Researcher: Which surface does this 69-residue minibinder cover on its target, a DUF4136 domain-containing protein from Flavobacteriales?

Target: MKKLILPIMISTAFALQSCTVMKVSEKQEDGYFQSTKKAVVLVNKPFDLDEHKQLLVVPNSTFMKGMAEKIGYFDRVITFEELESEIIKDGKQDDIGSMSGKIGINNIYRKYKKFLYLRFDDNKEKSKRIQLKLINPENFDEIFVGDTLFDEIWTGVNDQNTFNPLFNSLISYIEEHSKTYKNKK

Starting binder: MTLEEAVRNLQRYKELKREENDDGDDGDDALEAFARMLFDEYFRENGDPSADEVARLLDELRDVLRRPQ

The two are predicted to dock like this:
């Protein structure tokens, strides 16, 4: 069975043949990244964001980390690899225990540092869609979920039509639920 | 970022998705999106790929996708 290999190989071949169009950008004067589409917001739960201004981002990508930093809200944005390295350098690995999976992320949250967890995920009900999720590591509650089309073949995929809409919906979420966030105009 | 680092990051993300997935079978759209991010970054730093680099990248991606990890 080759379903996992073929879609990824097709997507990668298109990316390699086309000019790359995914780069970390600045917010426009209206406070949002340049975008040609709007993401669907599936989950929008109140949360005390101002007490959780450390952000873990997965996957480990300069684009993910950079876009999260350019939101201009979080005090620190780190990848999982950076977080692991920091814990080891601090000599805290034995105090935390497992750092794998949901349990591992929860252990770090409870025993080392408070943070929110930002990641991409699949839409489990519909193909050719991706989600940007903000997760509370204490109980793995998904407090924000944005959802957008991801279709290399028929619409193409770039930052403005796919990823920037997701980050814009996250900006709107932060504007709604933070008392301190001042979005640039 | 090197090609080896990009492949390692993709493998790591695939493993994290598997560990966090309660029902097992998951789509590949998020993995494809991440692969797109990583290789876009790689080529921005290293220039447009040669035919040999494309072939090698496709072989390494094939290996990542087949590994039971």
């Amino acid at each position: 069975m080759k379903k996992l290999i073929l879609p990824i190989m097709i997507s990668t071949a298109f990316a390699l043949q086309s000019c790359t169009v995914m780069k970390v950008s600045e917010k426009q004067e209206d406070g949002y990244f340049q975008s040609t589409k709007k993401a669907v917001v599936l989950v929008n739960k109140p949360f005390d964001l101002d007490e959780h201004k450390q952000l873990l981002v997965v996957p480990n990508s300069t684009f993910m980390k950079g876009m999260a930093e350019k939101i201009g809200y979080f005090d620190r944005v780190i990848t999982f690899e950076e977080l692991e390295s920091e814990i080891i350098k601090d000599g805290k690995q034995d105090d935390i225990g497992s750092m794998s999976g949901k349990i591992g992320i929860n252990n770090i949250y409870r025993k080392y540092k408070k943070f929110l967890y930002l990641r991409f995920d699949d839409n489990k009900e519909k193909s050719k869609r991706i989600q940007l999720k903000l997760i509370n590591p204490e109980n793995f509650d998904e407090i924000f979920v944005g959802d957008t089309l991801f279709d290399e073949i028929w619409t193409g995929v770039n930052d403005q039509n796919t990823f920037n809409p997701l980050f814009n919906s996250l900006i709107s979420y932060i504007e709604e639920h933070s008392k301190t966030y001042k979005n640039k105009k | 970022m090197t090609l080896e680092e990009a492949v390692r990051n993709l493998q790591r993300y695939k493993e994290l998705k598997r560990e966090e997935n309660d029902d097992g079978d998951d789509g590949d759209d998020a993995l494809e999106a991440f692969a797109r991010m990583l290789f876009d970054e790689y080529f921005r730093e290293n220039g447009d790929p040669s035919a040999d680099e494309v072939a090698r990248l496709l072989d390494e991606l094939r290996d990542v996708l087949r590994r039971p990890q």

Modeller: It covers a hydrophobic patch bordered by charges. Binder helix 2 lies across the target's Phe63, Phe120, Phe150 and Phe163, helix 1 runs past Val58 and Asn60 toward Arg119 and Asp122, and helix 3 meets the target's N-terminal segment. All structures and binding effects here are computed predictions, not experimental findings.

Researcher: Could you tell me whether the first step, E32D, improves affinity?

Modeller: No, predicted affinity is steady. The shorter acid in helix 2 keeps the target's Phe150 but loses Ser11, so that extra reach seems dispensable. Only improvements are carried forward, and the starting binder remains the parent sequence.

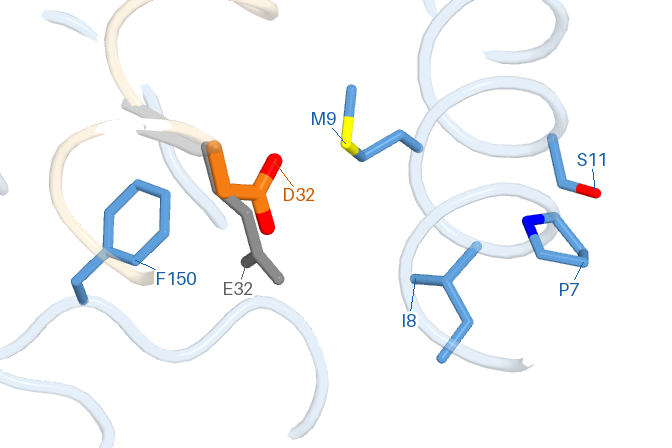
E32D near Ser11 and Phe150, with the old side chain gray, the new one orange and target residues blue. In every panel, a dashed line is a polar contact in that particular model; the text follows the consensus of the predictions, so the two can differ.

Researcher: Characterise the binding outcome of R12Y/R36N/D40N.

Modeller: Impaired binding is predicted. Binder Tyr12 keeps the target's Phe80 but loses arginine's salt bridge to Glu84. In helix 2, Asn36 trades a salt bridge with target Glu152 for hydrogen bonds, and Asn40 loses the bond to Met22's backbone. Lost charge pairing may contribute, though no swap is isolated.

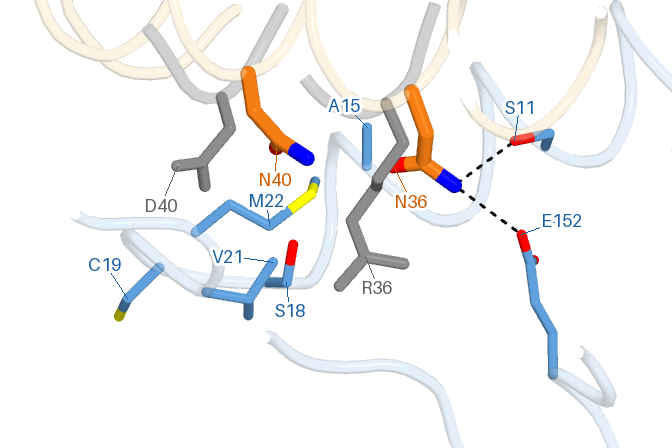
R36N and D40N with target Ser11, Met22 and Glu152.

Researcher: If the binder carried N9K, would its binding get stronger?

Modeller: Yes, it is expected to get stronger, and this becomes the parent sequence. In helix 1, Lys9 still rests against the target's Asn60 but gives up asparagine's hydrogen bond to it. Lysine adds length and positive charge, yet the contacts don't explain the gain.

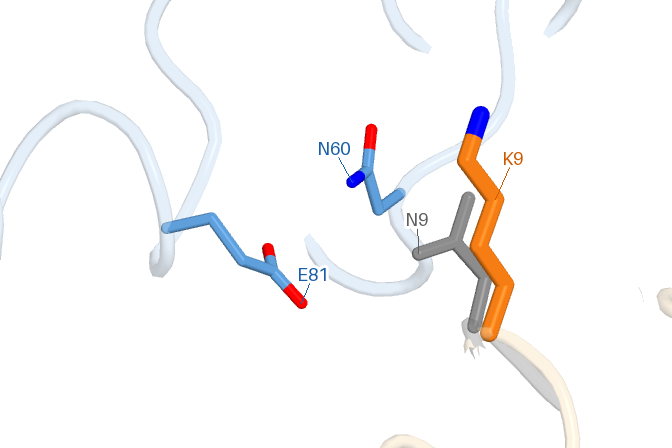
N9K with target Asn60 and Glu81.

Researcher: K9A would impair recognition of the target. True or false?

Modeller: True, predicted recognition is greatly impaired. Alanine leaves the target's Asn60 and finds no lasting partner, possibly because a methyl group cannot span the gap.

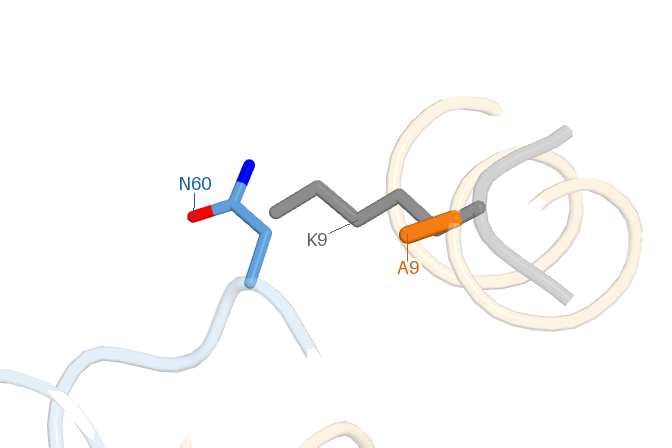
K9A beside target Asn60.

Researcher: Does A30L improve affinity?

Modeller: No, computed affinity drops. Binder Ala30, early in helix 2, sits against the target's Asp121 and bonds through its backbone to Asp122. Leucine adds contact with Phe120 and Ile130, but that bond disappears, as does the salt bridge from binder Lys17 to Asp122. The bulk probably disturbs a close polar fit.

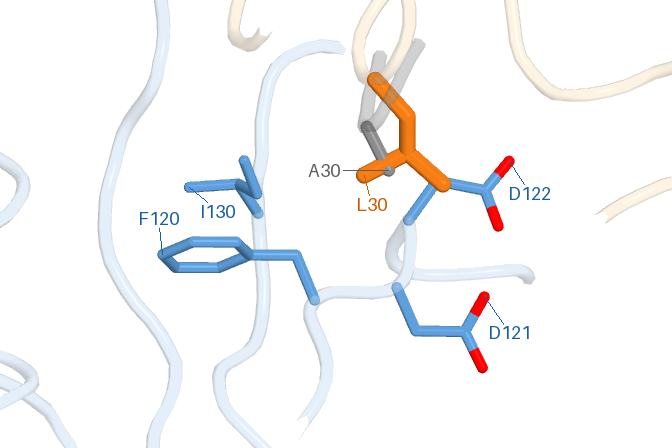
A30L among target Phe120, Asp121, Asp122 and Ile130.

Researcher: What is the binding outcome of Y13H/E19D/A33E?

Modeller: Severely impaired binding is predicted, with no reliable placement of the binder. In the parent sequence, Tyr13 covers the target's Val58 and Pro59, Glu19 bonds to Ser100, and Ala33 nestles among Ile130, Phe150 and Phe163. Burying an acid there could be costly, but the swaps cannot be judged separately.

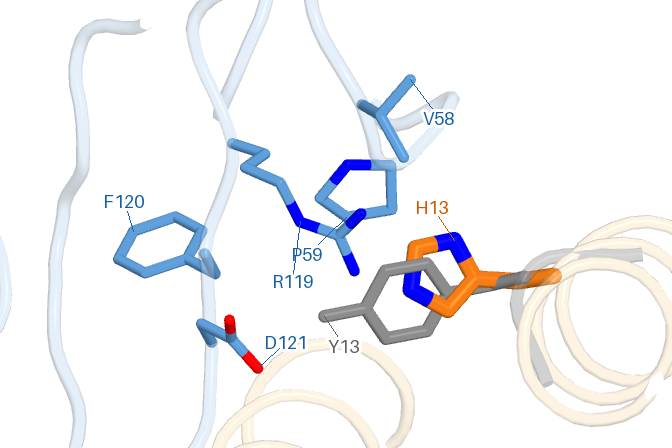
Y13H laid onto the earlier pose, near target Val58, Pro59 and Phe120.

Researcher: With L16F, would binding get stronger?

Modeller: No, modelled binding stays about the same. The binder's Leu16, in helix 1, touches target Phe80, and phenylalanine also reaches Val58 and Ile105. This hydrophobic spot appears to have room for a ring without rewarding it.

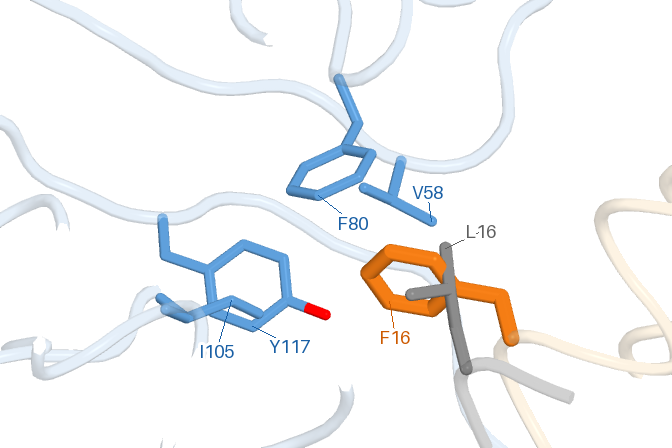
L16F with target Val58, Phe80 and Ile105.

Researcher: K9L would impair recognition. True or false?

Modeller: True, and the predicted loss is large. Leucine touches the target's Asn60 as lysine does, but the binder shifts and its Asp29 leaves target Phe150. Merely reaching Asn60 seems insufficient, and a branched, nonpolar side chain may suit this polar spot poorly.

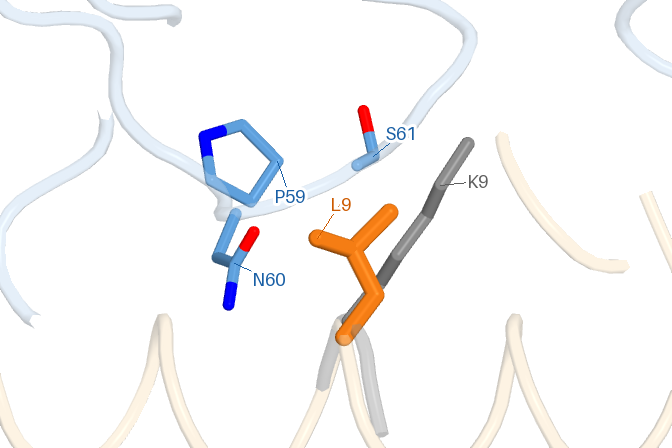
K9L near target Pro59, Asn60 and Ser61, with the old binder laid onto the new pose.

Researcher: Could you tell me whether E41K improves affinity?

Modeller: No, predicted affinity drops sharply, and the bound arrangement becomes uncertain. Binder Glu41, in helix 2, hydrogen-bonds to the target's Thr62. Lysine reverses the charge and cannot accept a hydrogen bond with its side chain, and either change might matter.

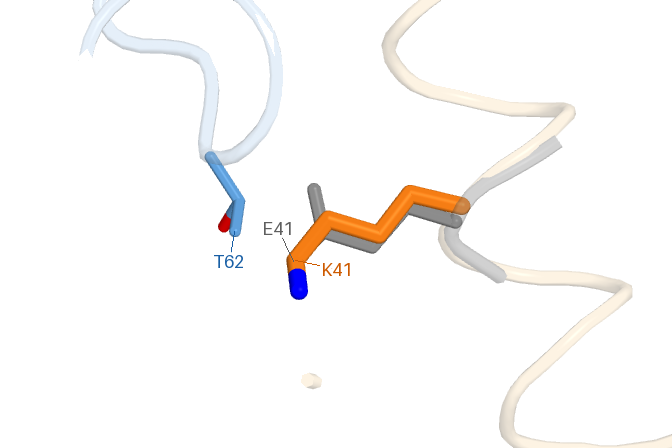
E41K laid onto the earlier pose, beside target Thr62.

Researcher: Characterise the outcome of E41Q.

Modeller: Essentially unchanged binding is predicted. Glutamine keeps the hydrogen bond to target Thr62 and lies against it. This suggests that the position can do without negative charge if it retains a suitable hydrogen-bonding group. The parent sequence still carries only N9K.

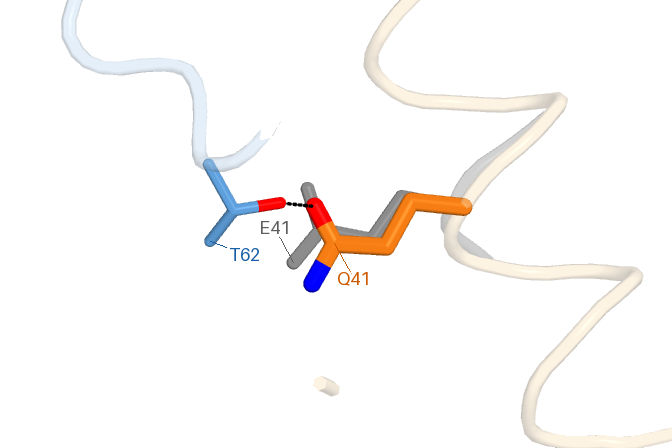
E41Q beside target Thr62.

Researcher: If the binder carried D29P/F34R/M37T, would it bind more strongly?

Modeller: No, it is expected to weaken greatly, and no dependable pose emerges. In the parent sequence, Asp29 bonds to target Asp122 and Lys128, Phe34 covers Pro59 through Ser61, and Met37 meets Phe63, Phe120 and Phe163. Proline restricts the backbone, arginine adds charge and threonine shortens a hydrophobic contact. Any of these could unseat helix 2.

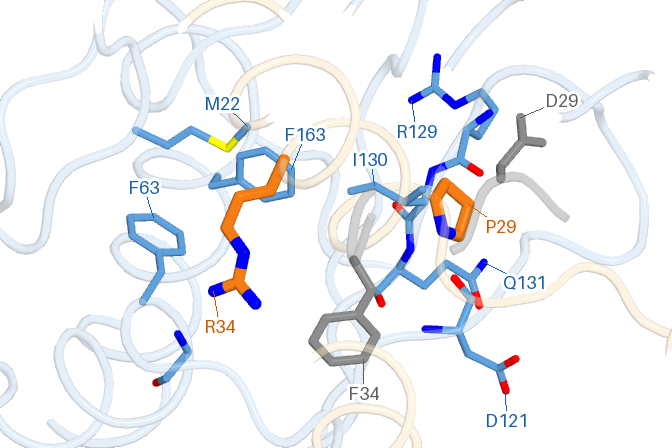
D29P and F34R laid onto the earlier pose, near target Phe63, Arg129, Ile130 and Phe163.

Researcher: E19D/D29E/D48H would impair recognition. True or false?

Modeller: False; computed recognition stays steady. Binder Asp19 keeps the bond to target Ser100. Glu29 adds packing against the target's Lys128 and Arg129 but still holds a negative charge near Asp122. Binder loop position 48 has no lasting target contact either way.

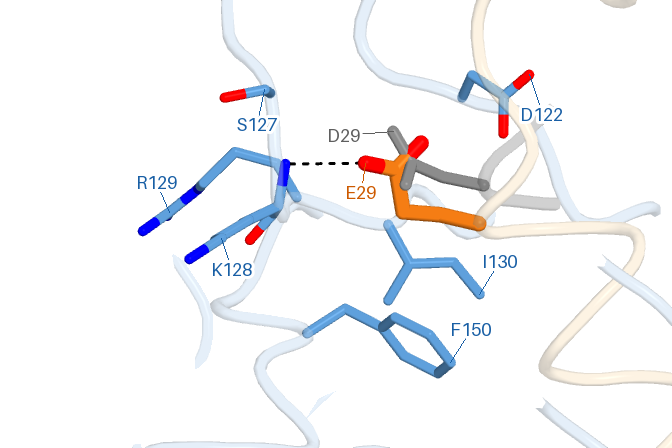
D29E with target Asp122, Lys128, Arg129 and Phe150.

Researcher: Does the step to R44K improve affinity?

Modeller: No, predicted affinity holds level. Late in helix 2, lysine donates a hydrogen bond to the backbone of target Met22 just as arginine does, so either donor seems adequate.

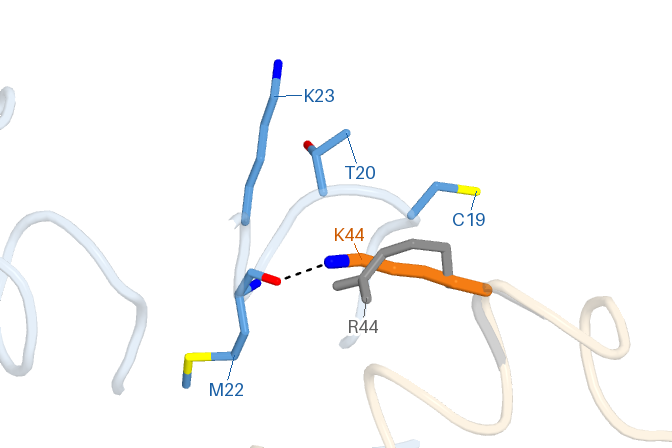
R44K near target Thr20, Met22 and Lys23.

Researcher: How would you characterise binding with A30K?

Modeller: Heavily impaired in the prediction, with no trustworthy docked position. Lysine might look complementary to the target's Asp121 and Asp122, but alanine already sits close against them. As with leucine, lack of room is the likely problem.

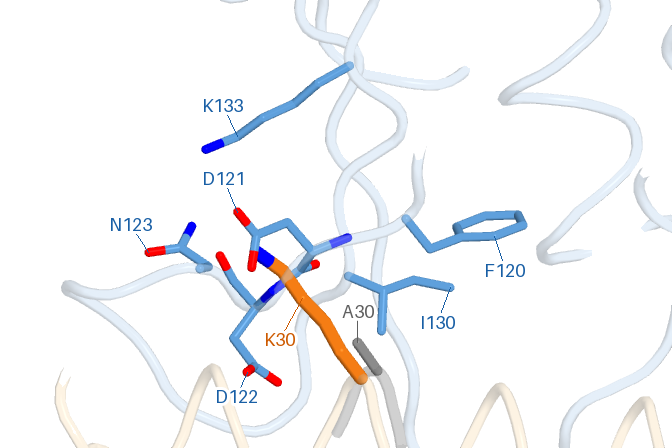
A30K laid onto the earlier pose, near target Phe120, Asp121 and Asp122.

Researcher: Would K9S/E19D/E32K make binding stronger?

Modeller: No, modelled binding becomes much weaker. Binder Ser9 only grazes target Asn60, Asp19 switches from Ser100 to the backbone of Lys102, and Lys32 gains a salt bridge to Glu152. The decline fits the other replacements of Lys9, although this step cannot assign the blame.

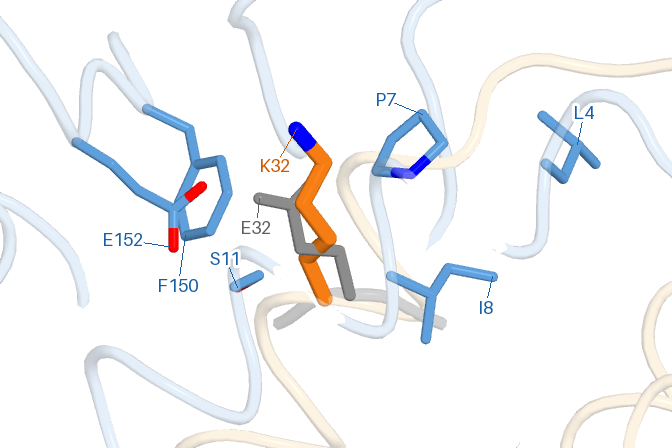
E32K with target Pro7, Phe150 and Glu152.

Researcher: L16Y would impair recognition. True or false?

Modeller: False; recognition is predicted to stay steady. Tyrosine keeps the target's Phe80, adds Val58 and hydrogen-bonds to Glu81. As with phenylalanine, extra contact brings no clear benefit, perhaps because the new bond only replaces one to water.

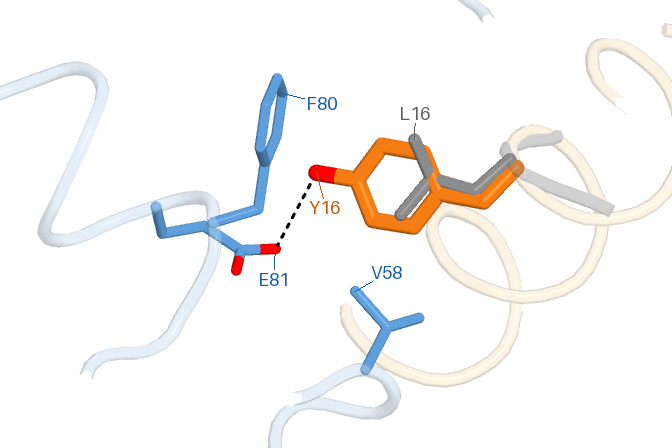
L16Y with target Val58, Phe80 and Glu81.

Researcher: Could you tell me whether D29L/E41Q/V54K improves affinity?

Modeller: Yes, predicted affinity improves, making this the parent sequence. Binder Leu29 keeps the backbone bond to target Asp122, removes the neighbouring like charge, and lies against Asp122, Lys128, Arg129 and Phe150. Gln41 holds Thr62, while Lys54 in helix 3 only brushes the target's Leu16.

The binder also shifts, gaining contact with target Ile153 and Trp154, while its Lys9 leaves Asn60 and its Lys17 loses the salt bridge to Asp122. Relief of repulsion is plausible, since E41Q alone is neutral, but neither D29L nor V54K is isolated.

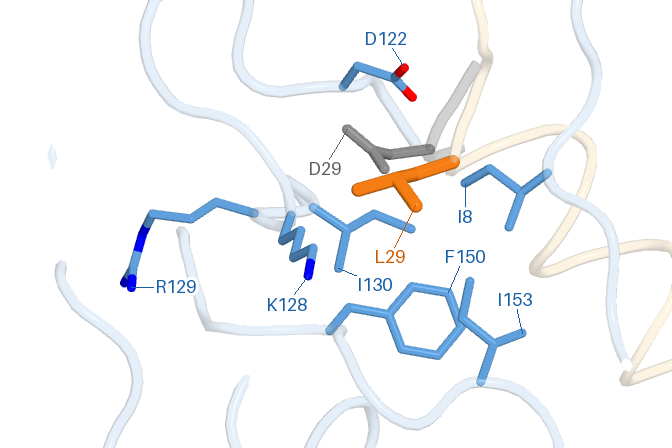
D29L among target Asp122, Lys128, Arg129 and Phe150.

Researcher: Characterise the outcome of A30L on this parent sequence.

Modeller: Greatly impaired binding is predicted. Leucine keeps the target's Phe120 and Asp121 and adds Ile130, but the pose moves, and binder residues 29 and 30 both lose their backbone bonds to Asp122. Again, bulk seems to pry this end of helix 2 away.

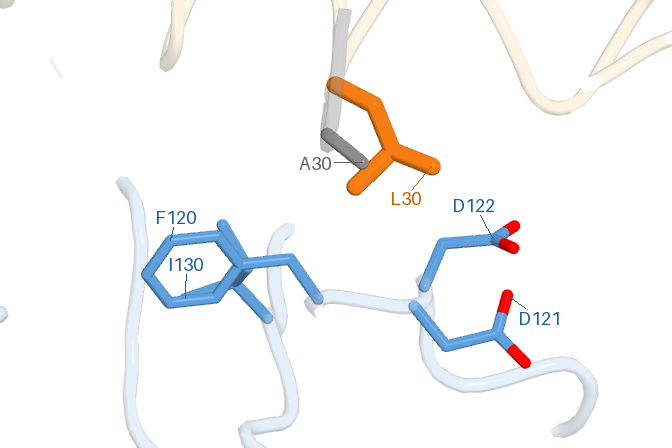
A30L with target Phe120, Asp121, Asp122 and Ile130.

Researcher: Which design comes out best overall?

Modeller: The one carrying N9K/D29L/E41Q/V54K. It is predicted to bind far better than the start, with a confidently modelled interface.

Final binder: MTLEEAVRKLQRYKELKREENDDGDDGDLALEAFARMLFDQYFRENGDPSADEKARLLDELRDVLRRPQ

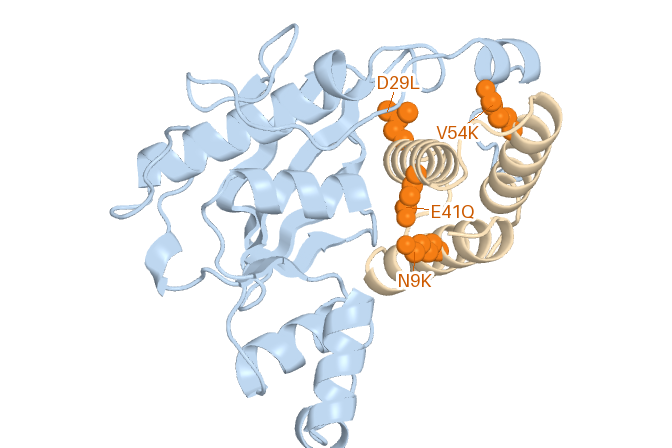
The final complex, with the target pale blue, the binder pale orange and side chains that differ from the start as orange spheres.

Researcher: What does this target want from a binder?

Modeller: The predictions favor a closely seated, largely hydrophobic face on helix 2. Binder Ala30 fits against target Phe120 and Asp121, Ala33 and Met37 meet the phenylalanine patch, and Phe34 covers Pro59 through Ser61. Uncharged Leu29 suits the surface beside Asp122, while Ala35 and Phe39 meet the target's Trp154. Of these, only the preference for a small residue at 30 rests on single swaps.

Around that face, they favor polar partners: binder glutamine or glutamate at 41 for target Thr62, arginine or lysine at 44 for Met22's backbone, and the retained Arg12, Glu20, Arg36 and Asp40 for salt bridges and backbone bonds. In helix 1, Tyr13 covers target Val58 and Pro59, and position 16 accepts leucine or an aromatic ring. Lysine is the best residue tried at 9, though it has no steady contact in the final complex to explain why.

They disfavor bulk at binder position 30, lysine at 41, alanine or leucine at 9, and combinations that strip salt bridges or put charge into the hydrophobic face.